# Editing an antibody against a NifU C-terminal domain protein

The surface this antibody covers is largely helical, a patch of leucines, isoleucines and small residues with charged side chains alongside. It belongs to the target, the NIF system FeS cluster assembly NifU C-terminal domain-containing protein. All structures and outcomes described here are computed predictions, and none has been measured.

Target sequence: MFDQVQEVIGKLRPFLLRDGGDVELVDVDDEGIVLLRLKGACGNCPSSAITLKAGIERALVAEVPGVREVEQIF

Starting antibody Fv: VH: QVQLVQSGAEVKKPGASVKVSCKAFGYTFTDYIMHWVRQAPGQGLEWVGWISPGNGNTNYAQKFQGRVTMTRDTSISTAYMELSRLRSDDTAVYYCARDSILPVNLEIWGQGTMVTVSS VL: DIQMTQSPSSVSASVGDRVTIACRASESVLKLLNWYQQRPGKAPQLLIYAADKLQSGVPSRFSGSGSGTDFTLTINSLQPEDFATYYCQQIYSTPDTFGGGTKLEIK

Backbone model:
């Protein structure tokens, strides 16, 4: 699961970099919880970070079997 | 140039099935999710579902569950939507649209396929 | 399912006018809201994503605003080619529901 999540995150990073942001994959547990750290220009705004996390979650749930949700750490 | 080209118009009778194709050009087909959206004459847009061409996973709107099947053939970069047990209120233009992943949006659309269901 | 309500259902305006179209979600969708333009006989085209971000190639007279449940599409200095129907779409929760549309007629 970790390698599949990392591959999808890799596809997403160019879009984040263009908007002045980035993302770090921290962990993926056996329950399908993905732990991420959002970085960059909009990463410090709670509403922007929540919106990006939700979009990344939509992508991961769609592409990686077994992913249930994304949790953000700072 | 990124493009989606759909199959031609179909006329069907109630109770039949229809299968619409959507061929992708100019990008890696398996890297993006494909959505299907329909529009009845004079009406708004209605989301039908999506397919992930890379793994074949699907998600359908509840109203179509049991009647719609989305498939793909990765060797020809083509997505398919099949709708069975057709009724007159299934008459619509059916669009395929590519999800850009992040941001999640429908940036690239096919030209649409008119499906007419009449006796 | 999250319901999306657009208003007005239609509007008539003149070239050069400022037009505002509203979209309301039945529950918060954060900023996970897109706007599309559909010209007669054509497929929809993306205008705005993430509530307020302008898609590449879209004229700067288009703008979006809002968060949560209340969203607005604004067209400044309306042009003849802006005659179309406009749809909002939430992508927060499946099914990815659309608003009912707003038809913009040019006088």

The prefixes H: and L: mark the antibody's heavy and light chains, and target residues have no prefix. Numbering is sequential along each chain.

In the starting model, CDR-H3 places H:Ile101 against Leu12, H:Leu102 among Leu12, Leu16, Gly55 and Ile56, and H:Val104 against Arg58. H:Ile33 and H:Trp50 rest on Ala62, while H:Ser52 and H:Asn55 hydrogen-bond to Glu63. L:Leu30 meets Ile50, and L:Leu32 covers Thr51 and Ala54. Salt bridges join H:Asp31 to Lys11 and L:Asp96 to Arg58. This design is the first running best. Each step edits the running best, and only an edit that ranks higher is carried forward.

Step 1. L:Leu32→Tyr, in CDR-L1, ranks lower. The leucine lies against Thr51 and Ala54, whereas the tyrosine variant cannot be placed reliably on the target. A larger, rigid ring may fit poorly so close to the helix.

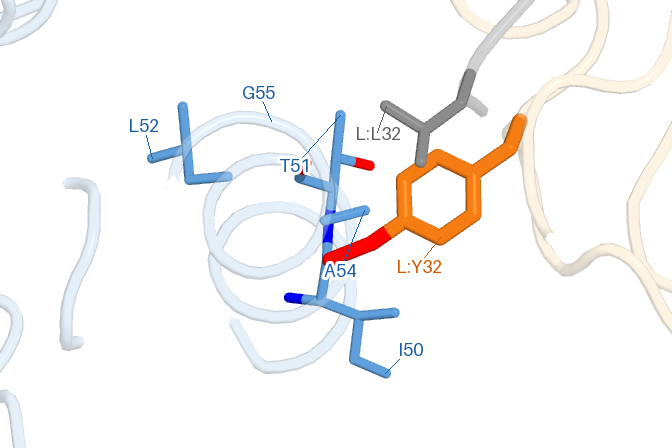
L:Leu32→Tyr near Ile50, Thr51 and Ala54, with the old side chain gray, the new one orange and target residues blue. Only one of the repeated predictions is pictured each time, with dashes for its possible hydrogen bonds; the description keeps to bonds found in a majority of the models.

Step 2. L:Ile91→Leu, in CDR-L3, leaves the ranking about the same. Isoleucine only grazes Arg58, so exchanging it for an isomer plausibly matters little, although the variant's binding geometry is too uncertain to confirm this. Isoleucine stays.

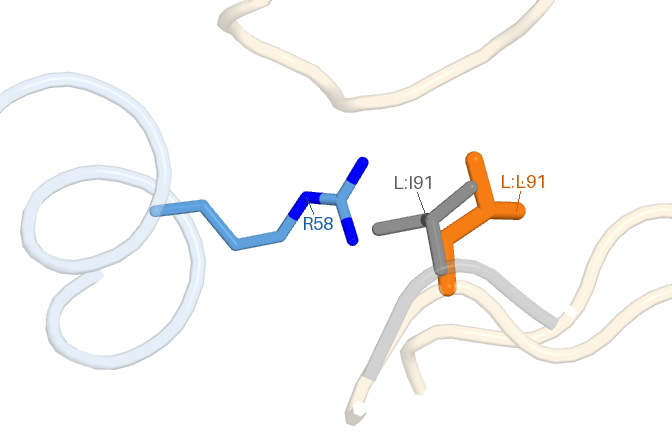
L:Ile91→Leu beside target Arg58.

Step 3. With L:Tyr92→His, also in CDR-L3, predicted binding is stronger. Neither ring keeps a consistent contact with the target. Elsewhere, H:Ile33 comes to lie against Arg58 and L:Leu32 loses Thr51. The effect may be indirect, and the contacts do not clearly explain it. The histidine variant becomes the running best.

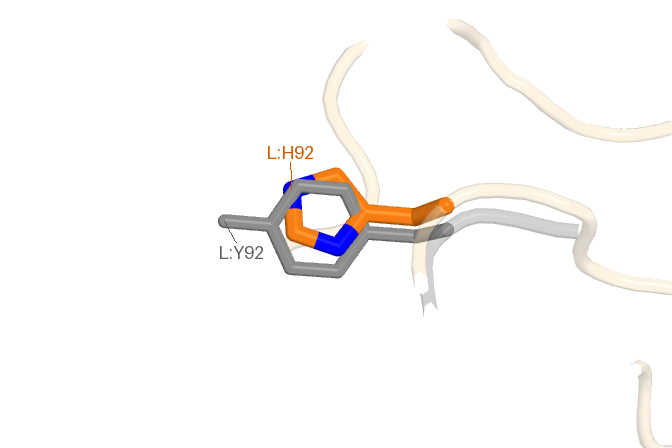
L:Tyr92→His, with the old binder laid onto the new pose and no target residue near enough to draw.

Step 4. H:Ile101→Asn, in CDR-H3, ranks far lower. In the running best, isoleucine lies over Gly55, whose lack of a side chain lets a neighbour approach the helix closely. The asparagine variant yields no dependable model of the complex. A polar amide is probably a poor substitute here, since it gives up water without an obvious hydrogen-bond partner in return.

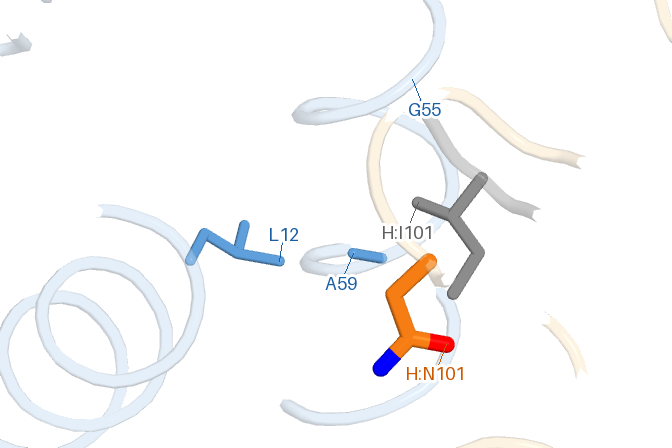
H:Ile101→Asn with target Leu12, Gly55 and Ala59.

Step 5. H:Ser52→Arg, in CDR-H2, weakens predicted binding. Serine sits against Ala62 and hydrogen-bonds to Glu63, but with arginine the antibody's placement is uncertain. Although arginine could in principle pair with the glutamate, it may be too long for a space that a short hydroxyl side chain already spans.

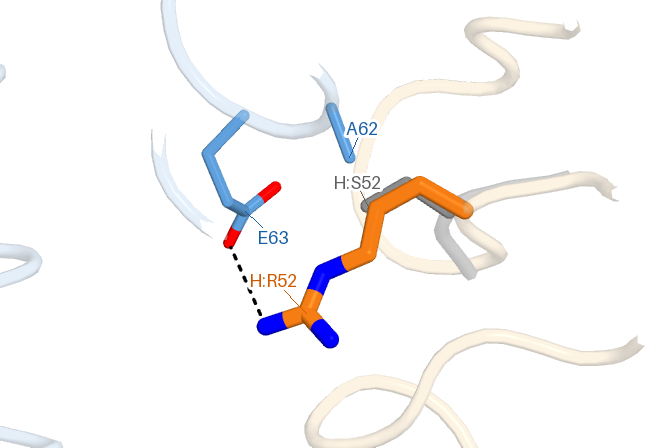
H:Ser52→Arg beside target Ala62 and Glu63.

Step 6. After L:Asp96→Ala, in CDR-L3, predicted binding is much weaker. Aspartate forms a salt bridge with Arg58, which a methyl group cannot do, and the variant has no reliably modelled binding mode. The size of the drop suggests that this charge pair helps anchor the interface.

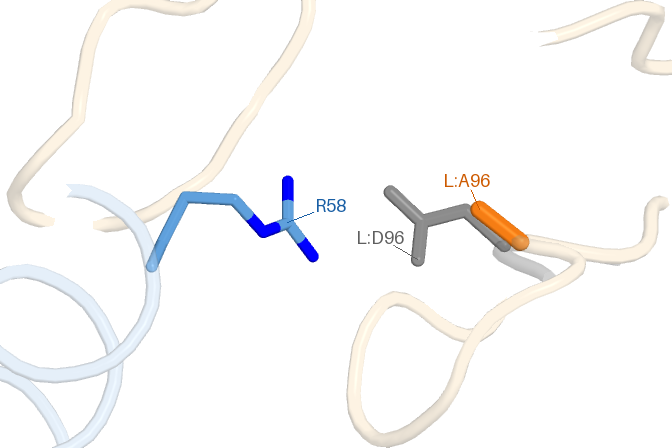
L:Asp96→Ala near target Arg58, with the variant laid onto the earlier design's pose.

Step 7. H:Leu102→Lys, in CDR-H3, ranks far below the running best. Leucine nestles among Leu12, Leu52 and Gly55, while no trustworthy arrangement emerges for the lysine variant. The likely problem is the cost of taking a charged group out of water and putting it among nonpolar side chains.

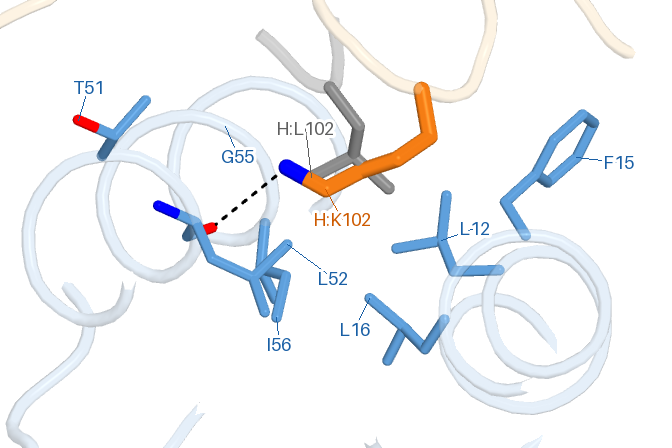
H:Leu102→Lys among target Leu12, Leu16, Leu52 and Gly55.

Step 8. L:Lys31→Val, in CDR-L1, ranks higher. Lysine has no lasting contact with the target, whereas valine settles against Ile50. A compact, branched hydrocarbon suits an isoleucine neighbour and probably extends the nonpolar contact this loop already makes. Valine joins L:His92 in the running best.

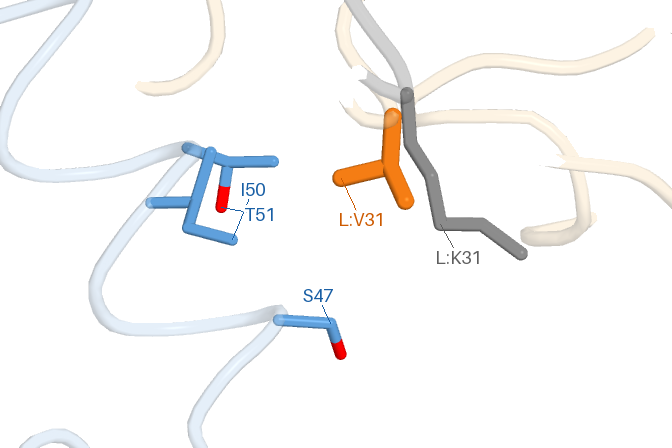
L:Lys31→Val with target Ser47, Ile50 and Thr51.

Step 9. H:Ile33→Thr, in CDR-H1, gives weaker predicted binding. Isoleucine touches both Arg58 and Ala62, but the smaller threonine only brushes Ala62. The running best's salt bridge from H:Asp99 to Arg58 also disappears, as does the contact of H:Ile101 with Gly55, although L:Val31 gains Ser47. Isoleucine's bulk may therefore support neighbouring interactions as well as its own.

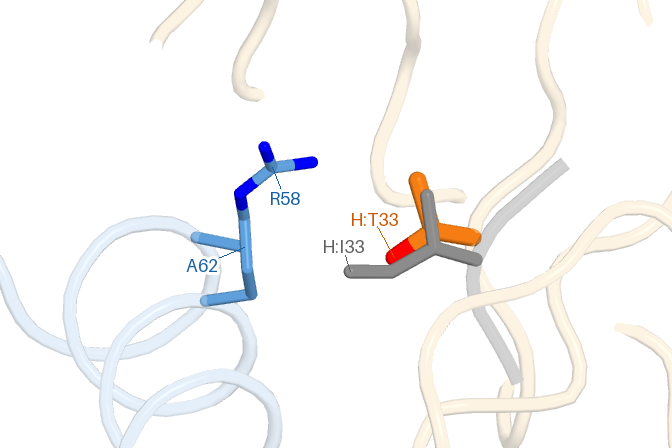
H:Ile33→Thr beside target Arg58 and Ala62.

Step 10. With H:Leu102→Asp, the design ranks far lower. Leucine's contacts, here with Leu12, Leu16, Leu52 and Gly55, give way to a carboxylate close to the similarly charged Asp19. H:Ile101 also shifts from Gly55 to Leu12. Repulsion may add to the penalty, but since lysine fares badly too, the simpler inference is that this hydrophobic site disfavors charge of either sign.

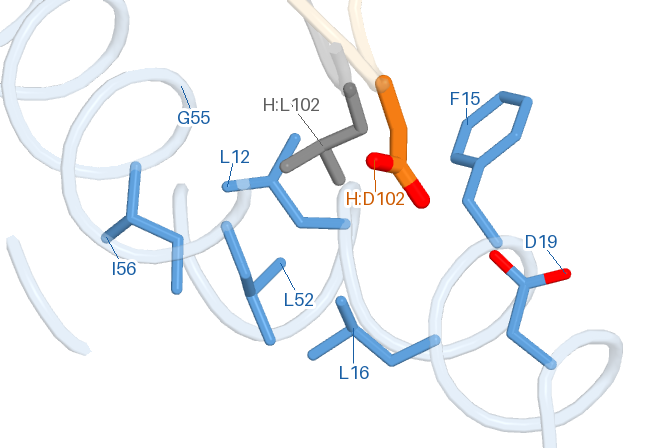
H:Leu102→Asp with target Leu12, Leu16, Asp19 and Leu52.

Step 11. L:Ala50→Gln, in CDR-L2, ranks lower. Alanine scarcely reaches Thr51, while glutamine lies against it and forms a hydrogen bond. These added contacts do not explain the result. One possibility is that ordering and dehydrating a flexible polar side chain costs more than the bond returns.

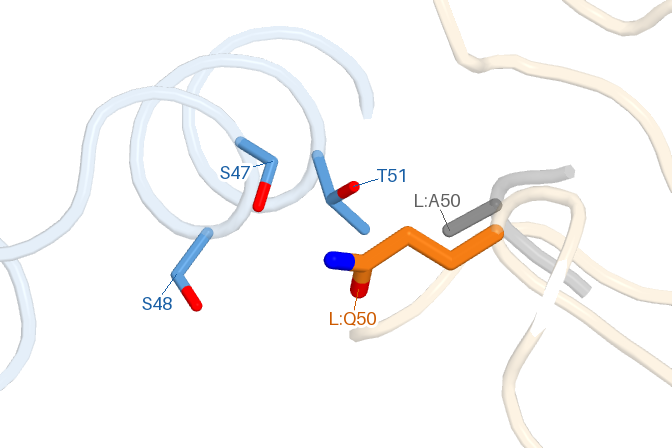
L:Ala50→Gln near target Ser47, Ser48 and Thr51.

Step 12. H:Asn55→Lys, in CDR-H2, leaves predicted binding essentially unchanged. Asparagine hydrogen-bonds to the backbone of Ala62 and Glu63. Lysine keeps only the bond to Glu63, and H:Leu102 loses Leu16. Either donor seems acceptable beside this stretch of backbone, and the running best retains asparagine.

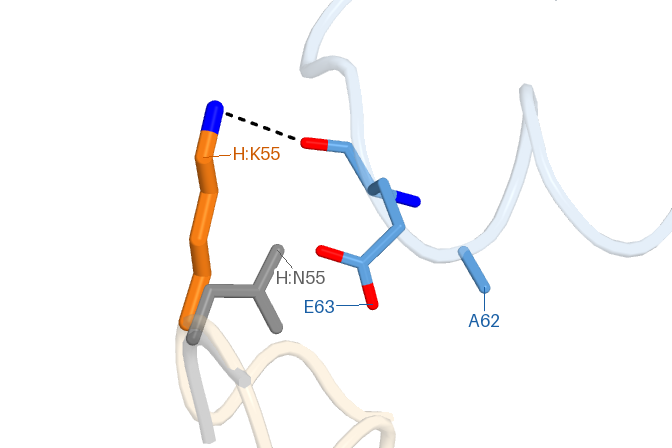
H:Asn55→Lys beside target Ala62 and Glu63.

Step 13. L:Thr94→Ser, in CDR-L3, ranks about level with the running best. Threonine has a glancing contact with Arg58, and serine makes no persistent one. The extra methyl group apparently contributes little, and the edit is not carried forward.

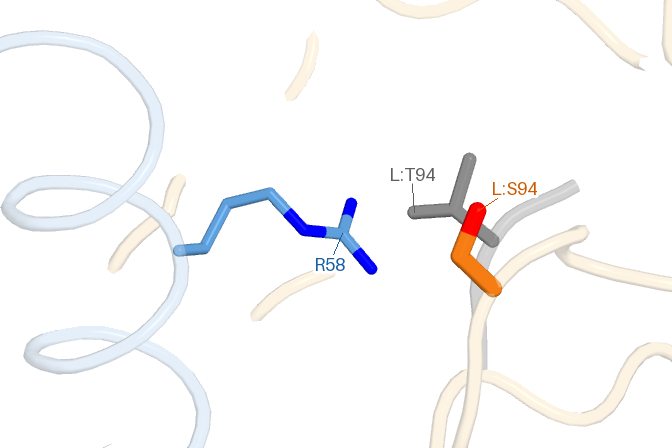
L:Thr94→Ser near target Arg58.

Step 14. H:Gly54→Asn, in CDR-H2, strengthens predicted binding. Glycine has no stable contact with the target, while asparagine reaches Glu63 with a hydrogen bond. An amide donor suits the acidic residue, and the new bond probably outweighs the accompanying loss of contact between H:Leu102 and Leu16. The edit enters the running best.

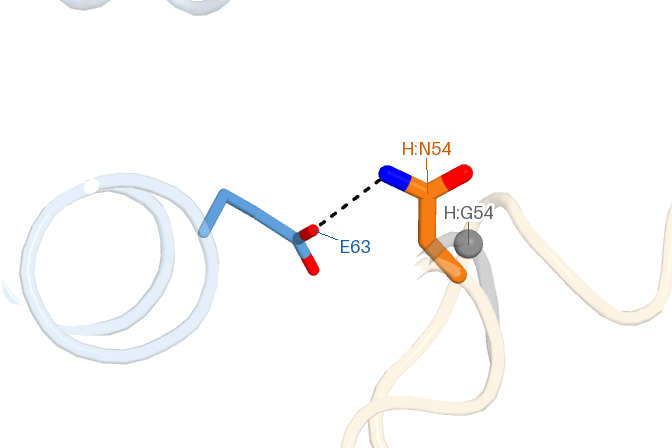
H:Gly54→Asn beside target Glu63.

Step 15. H:Ile101→Trp ranks lower. Isoleucine lies over Gly55, but tryptophan rests on Leu12 instead. H:Leu102 regains Leu16 and the backbone of L:Ile91 hydrogen-bonds to Arg58, while H:Ile33 loses Ala62. The bulky ring seems to rearrange the interface to its overall cost. Taken with the asparagine variant, this suggests that size matters here along with nonpolar character.

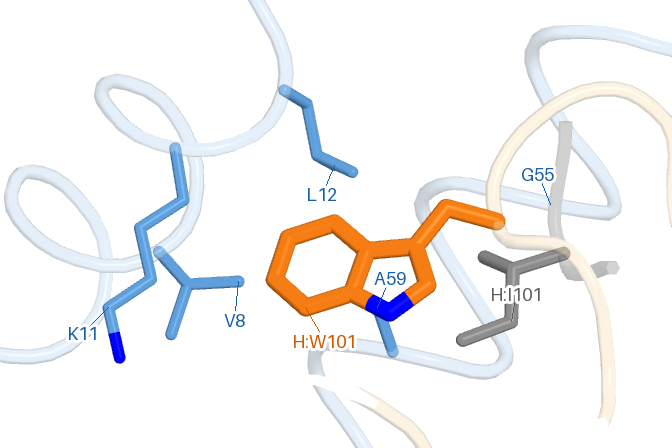
H:Ile101→Trp with target Lys11, Leu12, Gly55 and Ala59.

Step 16. With H:Ile101→Leu, predicted binding is about the same. The side chain's contact moves from Gly55 to Arg58, whose hydrocarbon stem can offer a nonpolar surface. Of the residues tried here, the medium-sized aliphatic ones appear to fit best, with some freedom in what they touch. Isoleucine remains.

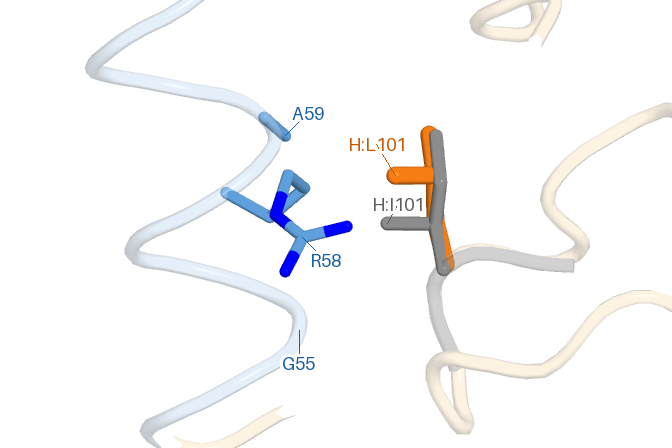
H:Ile101→Leu near target Gly55, Arg58 and Ala59.

Step 17. L:Lys53→Thr, in CDR-L2, makes no appreciable difference to the ranking. Lysine just skims Ser47, and threonine holds no regular contact. The position seems too peripheral for this change of length and charge to matter, and lysine stays.

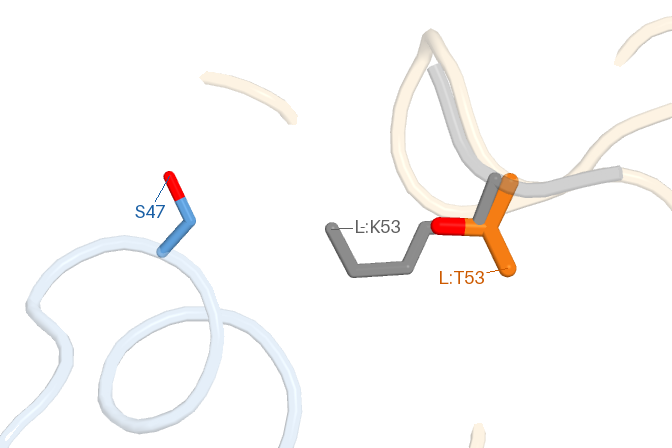
L:Lys53→Thr near target Ser47.

The best design overall is the one from step 14. It combines L:Tyr92→His, L:Lys31→Val and H:Gly54→Asn, ranks far higher than the start, and has a confidently predicted interface.

Final antibody Fv: VH: QVQLVQSGAEVKKPGASVKVSCKAFGYTFTDYIMHWVRQAPGQGLEWVGWISPNNGNTNYAQKFQGRVTMTRDTSISTAYMELSRLRSDDTAVYYCARDSILPVNLEIWGQGTMVTVSS VL: DIQMTQSPSSVSASVGDRVTIACRASESVLVLLNWYQQRPGKAPQLLIYAADKLQSGVPSRFSGSGSGTDFTLTINSLQPEDFATYYCQQIHSTPDTFGGGTKLEIK

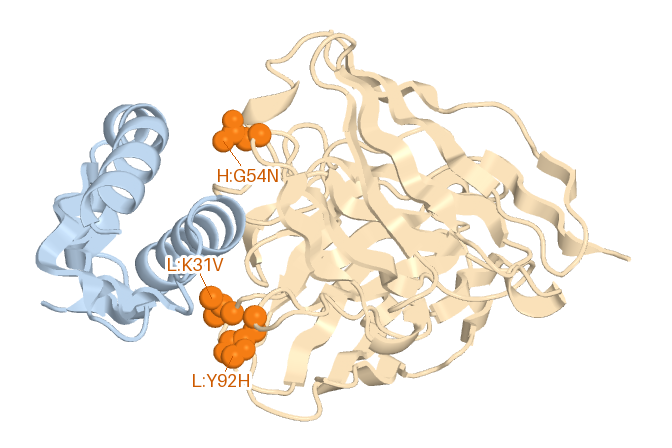
The whole final complex, with the target pale blue, the binder pale orange and the side chains that differ from the start as orange spheres.

Against this target, the predictions favor an aliphatic centre with well-matched polar partners around it. H:Leu102 fills the site formed by Leu12, Leu52 and Gly55, and next to it H:101 is best served by isoleucine or leucine. H:Ile33 spans Arg58 and Ala62, with H:Val104 and H:Trp50 adding contacts that no edit tests. On the light chain, L:Leu30, L:Val31 and L:Leu32 give Ile50 a nonpolar cover.

Among the polar contacts, the models favor acidic partners for Arg58, supplied by L:Asp96 and H:Asp99, though only the first is tested directly. Around Ala62 and Glu63 they favor hydrogen-bond donors from CDR-H2: H:Ser52 and H:Asn54 for the glutamate, and H:Asn55 and H:Asn57 for the nearby backbone.

The largest predicted penalties come from a charge at H:102, a polar amide at H:101 and removal of the carboxylate at L:96. Also best avoided are threonine at H:33 and the larger side chains tried at L:32, L:50, H:52 and H:101, even where the model shows them making a new contact.